The target was a TonB-dependent outer membrane receptor from Hyphomicrobiales, or possibly one domain of it: MLSFQLGYVAAAVLAASAATAASNAQSLDSAAAPAISFDIPSQPLANALYAYSTATGIEILVPGDMLEHRRAGAVRGVLPAEEALHVLLSGTGLSPRNTGVRAFTLVPVVAPSAAPATRVPRFPKYSAALQAAVTRALCRLERTRPGRYRIAARLWVAPTGRVTQVSLLGSTTDGKRDAALVRLLSTVVVGESPPSDMPQPTTMMVLPNRSDAAGCGAGGPPP

The starting binder was a 93-residue miniprotein: MSEEDERELKEYLAELGMLYEDFKEWAREAIEAVEKGDMVVINQMKVTKEQAKRIVDLLFAVVEAYEEGREEAVLEFLRGGERTVEFPLNLDR

At the site, the binder's first strand paired with a target strand running from Thr202 to Val206, beside a target helix bearing Gln131. The binder's second helix and the loop before it met a target loop containing Arg119 and Arg122, while its third helix lay across Arg150, Arg154 and Leu169. Throughout, residues numbered above 100 belong to the target. All structures and binding effects were predicted by computer, with nothing measured. Each design was compared with the best so far, the incumbent.

The first design carried A30L and K49A, and its predicted effect was positive. In the second helix, Ala30 had only grazed Leu207, whereas the longer leucine reached Met205, plausibly extending the hydrophobic interface. In the third helix, Ala49 kept the contact with Arg154 but lost the lysine's contacts with Ser167 and Leu169. Removing a positive charge beside an arginine may have helped, though the pose also shifted and neither edit was tested alone. This became the incumbent.

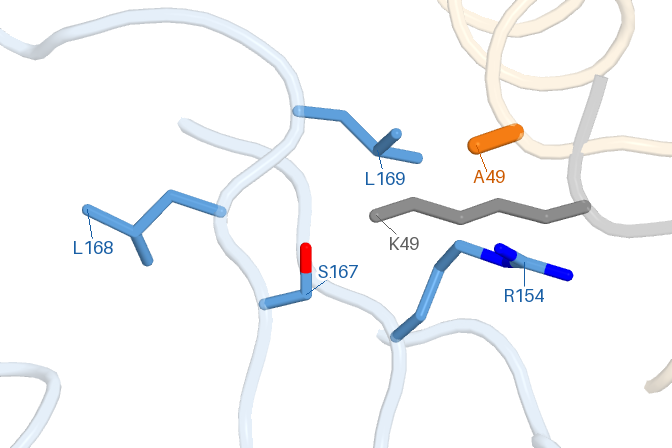
K49A beside target Arg154, Ser167 and Leu169, with the old side chain gray, the new one orange and target residues blue. Throughout, dashed lines are the polar contacts of just the one model drawn; some don't hold up in repeat predictions, and the text doesn't count them.

E29Q, E67Q and L78R together were expected to help. In the third helix, Glu67 had hardly reached the target, but Gln67 rested on Pro208 and hydrogen-bonded to its backbone, as an amide donor can. Gln29 gave up a salt bridge to Arg122, against which binder Glu25 now packed. Position 78 stayed off the interface. The new hydrogen bond was a possible contributor, and all three edits passed into the new incumbent.

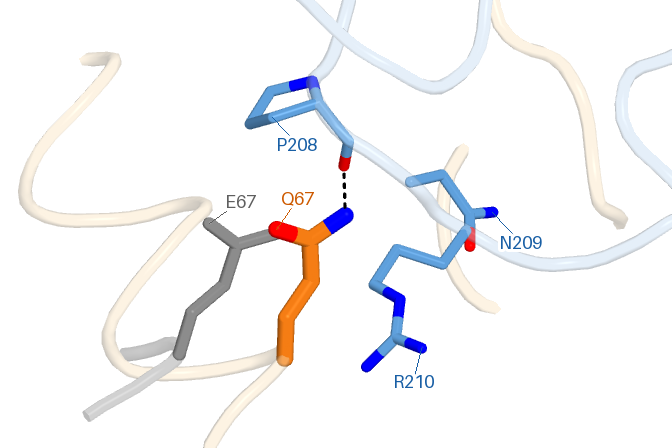
E67Q near target Pro208, Asn209 and Arg210.

With E15D and D22L, the predicted effect was strongly negative. Position 15 made no steady contact either way. Asp22, in the second helix, had formed a salt bridge with Arg119 and a hydrogen bond to the Val120 backbone. Leucine could supply neither, and binder Leu19 also lost its hold on Thr118 and Arg119. This suggested that the aspartate had anchored the target loop. The incumbent stayed.

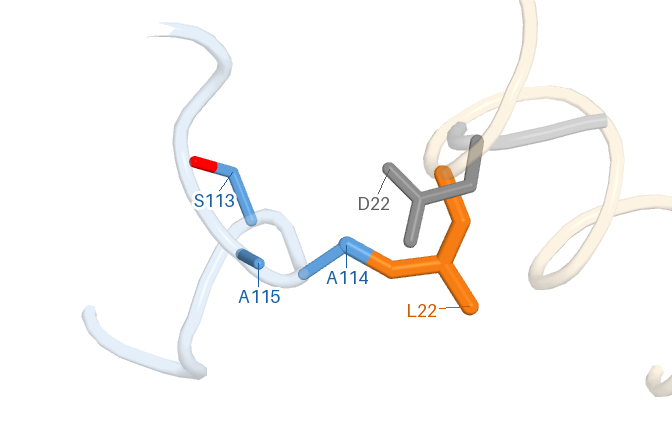
D22L with target Ser113, Ala114 and Ala115, the old binder overlaid on the new pose.

V47T, A49P and F60A were expected to make little difference. Thr47 retained a backbone hydrogen bond to Arg154, and Pro49 still touched that arginine. In the third helix, Phe60 had covered a patch including Arg150, Ala152 and Met205, which alanine scarcely reached. The contacts did not explain why that loss cost so little.

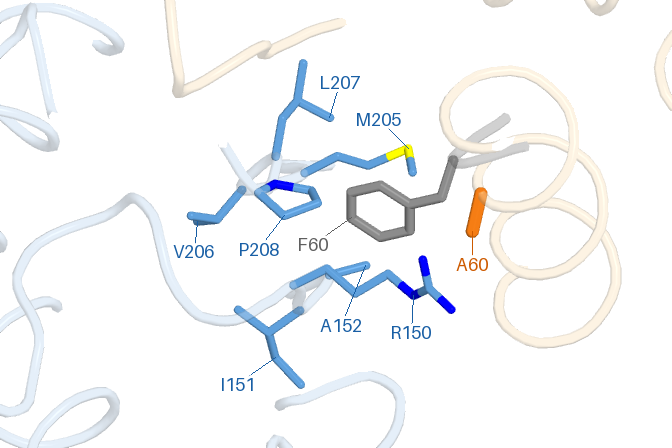
F60A facing target Arg150, Ala152, Met205 and Pro208.

The predicted effect of A14N and Q44N was neutral. Asn14 merely brushed Ala117. In the loop after the binder's first strand, the shorter Asn44 lost Phe123, Met198 and Ser127, but kept Pro199 and the hydrogen bond to Thr202, which perhaps sufficed.

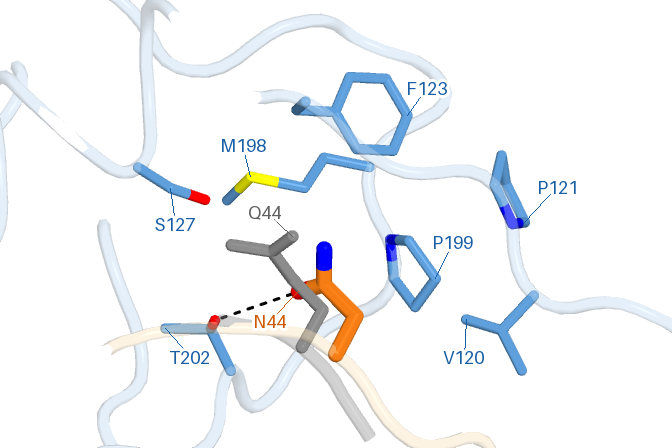
Q44N among target Phe123, Ser127, Pro199 and Thr202.

K46E with F60M was likewise expected neither to help nor to hurt. Loop residue 46 lay against Val120 and Pro199 with either charge, suggesting that its carbon chain made the contact. Met60 covered part of the ring's former patch, keeping Arg150, Ile151 and Met205.

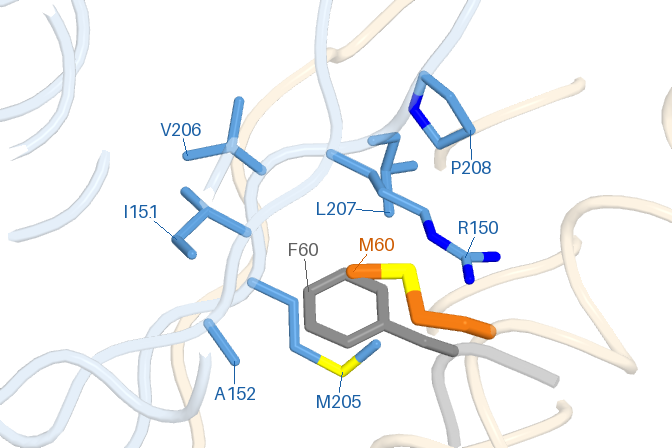
F60M against target Arg150, Ile151 and Met205.

For E15Q and E25V, no real change was predicted. Position 15 remained away from the target. Val25 still leaned on Arg122 without the glutamate's salt bridge, so that charge pair seemed dispensable.

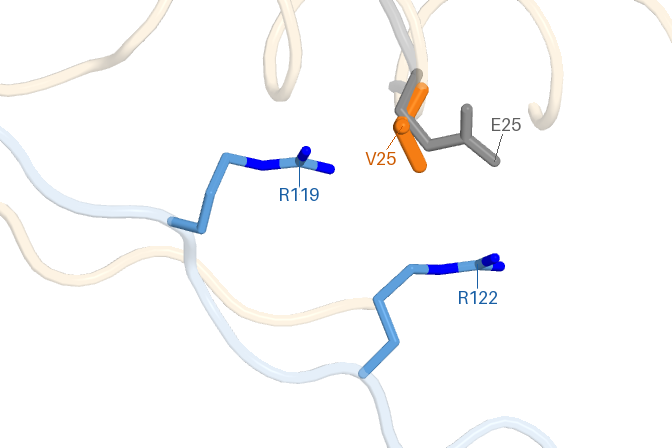
E25V near target Arg119 and Arg122.

A33I, M39W and V40H had a neutral predicted effect. Ile33 packed on Leu207, which alanine had only skimmed. Just before the binder's strand, Trp39 reached Thr135 and Leu138 and kept the methionine's backbone bond to Leu207. His40 hydrogen-bonded to the Gln131 backbone but lost the valine's packing on Val134 and Thr135. The added bulk apparently exchanged one set of contacts for another.

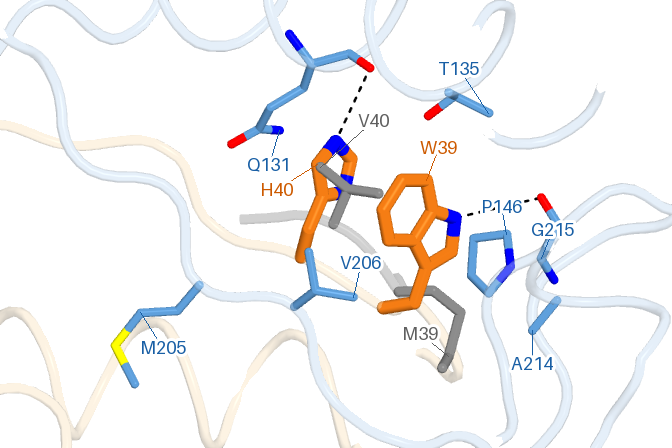
M39W and V40H among target Gln131, Thr135, Pro146 and Val206.

A14S with L19Y was expected to leave binding much as it was. Ser14, like alanine, made no lasting contact. Tyr19 lay along Ala117, Thr118 and Arg119 just as leucine had, so the ring found no additional partner.

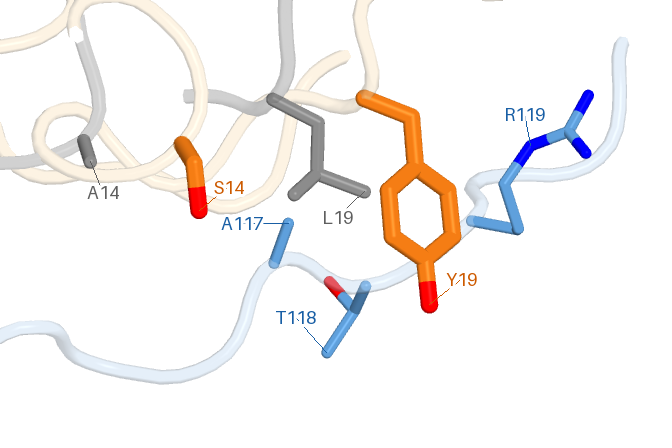
L19Y and A14S with target Ala117, Thr118 and Arg119.

Next came V40T and K46I, with no appreciable predicted effect. On the strand, Thr40 kept its backbone bond to Gln131 and traded the valine's packing on the target helix for a hydrogen bond to Thr135 and contact with Val206. Ile46 met Val120 and Pro199 as lysine had, again suggesting that charge mattered little there.

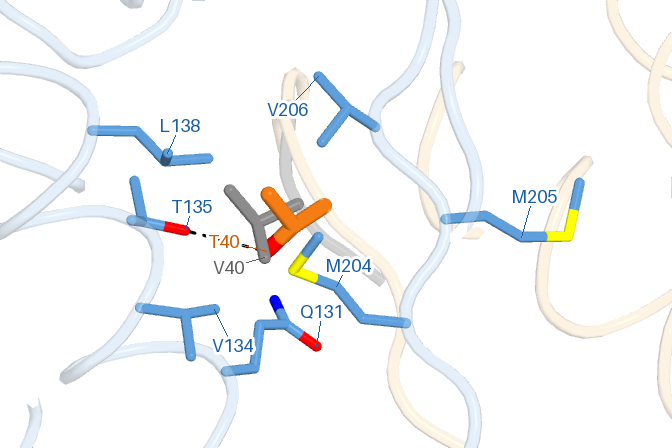
V40T beside target Gln131, Thr135 and Val206.

V41Q, A49V and L59R were expected to hurt. Each kept its partners: Gln41 still paired with the Met205 backbone and touched Leu207, Val49 met Arg154, and Arg59 met Met205. Elsewhere, however, binder Trp26 lost Thr203 and Met205. Placing polar and charged groups on this hydrophobic patch may have disturbed it, although no single edit could be blamed. The incumbent stood.

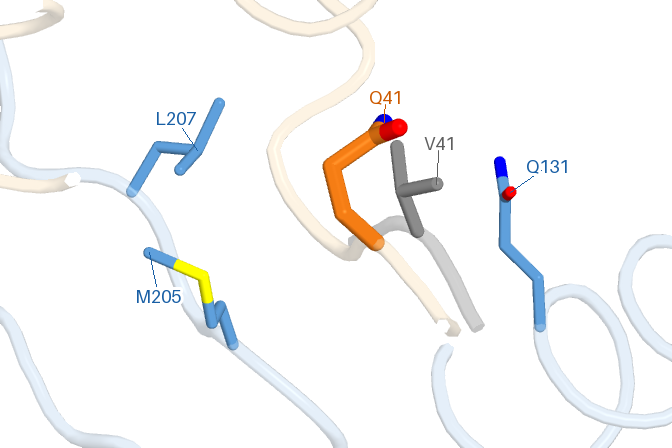
V41Q with target Gln131, Met205 and Leu207.

The predicted effect of G17K and A49G was sharply negative. Loop residue Gly17 had brushed Ala117 and Ala49 had packed on Arg154, but neither replacement held a steady contact. The pose moved, and binder Leu19 came away from the target loop. Losing a glycine may have strained the binder's loop, or gaining one may have loosened its third helix. Neither edit was kept.

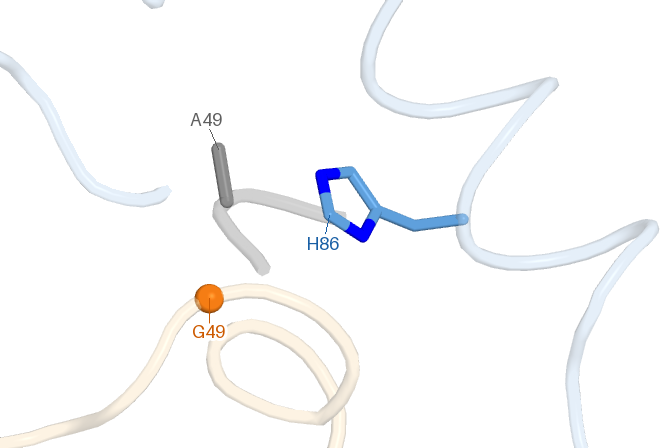
A49G with target His86, the old binder overlaid on the new pose.

E15K, A49P and E64K were expected to change little. Lys15 only grazed Pro112, and proline again preserved the contact with Arg154. In the third helix, Lys64 lost the glutamate's packing on Pro208 and its salt bridge to Arg150, which therefore appeared optional.

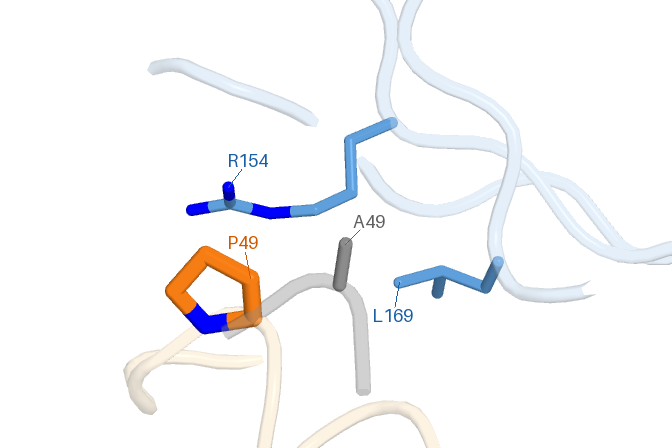
A49P near target Arg154 and Leu169.

For A49D and F60Y, the predicted effect was about neutral. Asp49 added a salt bridge to Arg154 and a hydrogen bond to Ser167. Tyr60 kept most of the phenylalanine's packing and hydrogen-bonded to the backbones of Ile151 and Val206. These gains may have been offset by the cost of stripping water from polar groups.

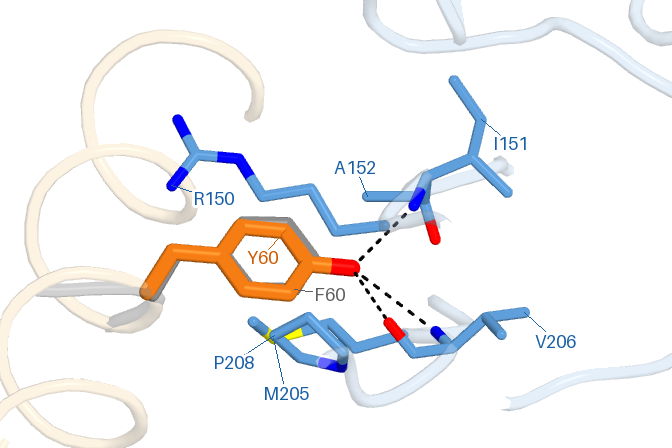
F60Y among target Arg150, Ile151, Met205 and Val206, the old binder overlaid on the new pose.

L19I with E64D was expected neither to help nor to hurt. Isoleucine took over the leucine's contacts from Ala117 to Arg119. The shorter Asp64 no longer packed on Arg150 or Pro208 but kept the salt bridge, so both edits largely preserved the existing chemistry.

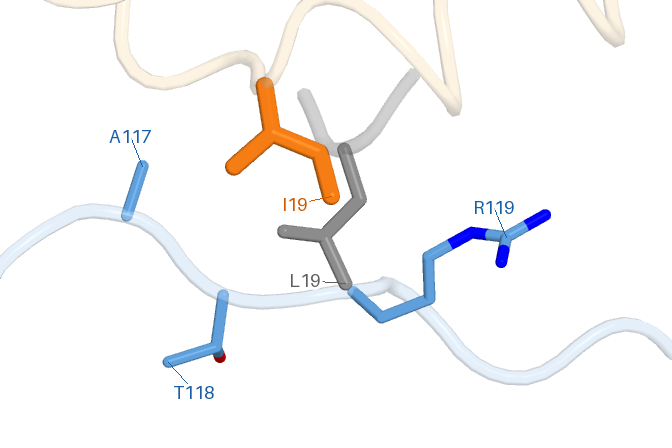
L19I along target Ala117, Thr118 and Arg119.

E25D and V63E left predicted binding essentially unchanged. Position 25 switched its salt bridge from Arg122 to Arg119. Glu63 kept the valine's contact with Leu207 and paired with Arg150, while binder Glu64 lost its own bridge to that arginine. The charge pairs seemed simply to have been rearranged.

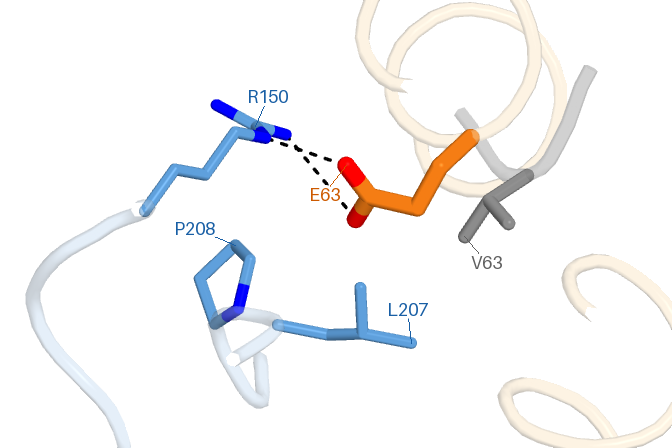
V63E beside target Arg150, Leu207 and Pro208.

The best design overall was thus the second, carrying E29Q, A30L, K49A, E67Q and L78R. Its modelled interface was confident, and it was expected to bind far better than the start: MSEEDERELKEYLAELGMLYEDFKEWARQLIEAVEKGDMVVINQMKVTAEQAKRIVDLLFAVVEAYQEGREEAVLEFRRGGERTVEFPLNLDR

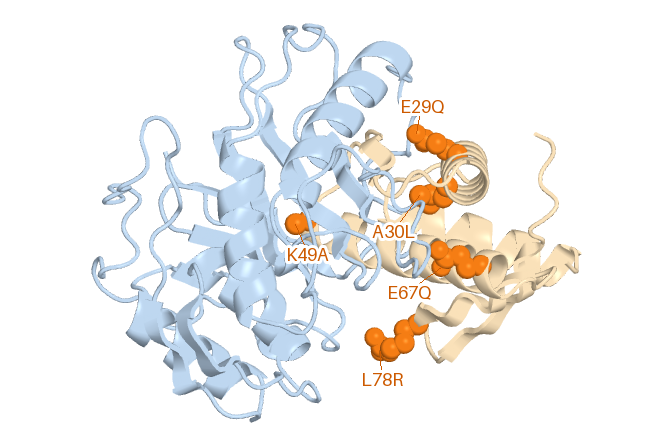
The final complex, with the target pale blue, the binder pale orange and the side chains changed from the start as orange spheres.

For this target, the predictions favored a binder whose residues 39 to 43 paired through their backbone with the target stretch from Thr202 to Leu207, with Ile42 tucked against the neighboring target helix. They favored hydrophobic side chains at binder positions 26, 30, 41 and 59 around Met205 and Leu207, and an aspartate at 22 holding Arg119 and Val120. The best design also had leucine at 19, where isoleucine or tyrosine served as well, alanine at 49, where proline or aspartate was tolerated, and glutamine at 67 reaching Pro208. Positions 25, 40, 46, 60 and 64 accepted varied chemistry, and extra polar bonds there brought no evident gain. Although each was seen only alongside other edits, the changes the predictions disfavored were leucine at 22, polar or charged residues at 41 and 59, and the pairing of lysine at 17 with glycine at 49.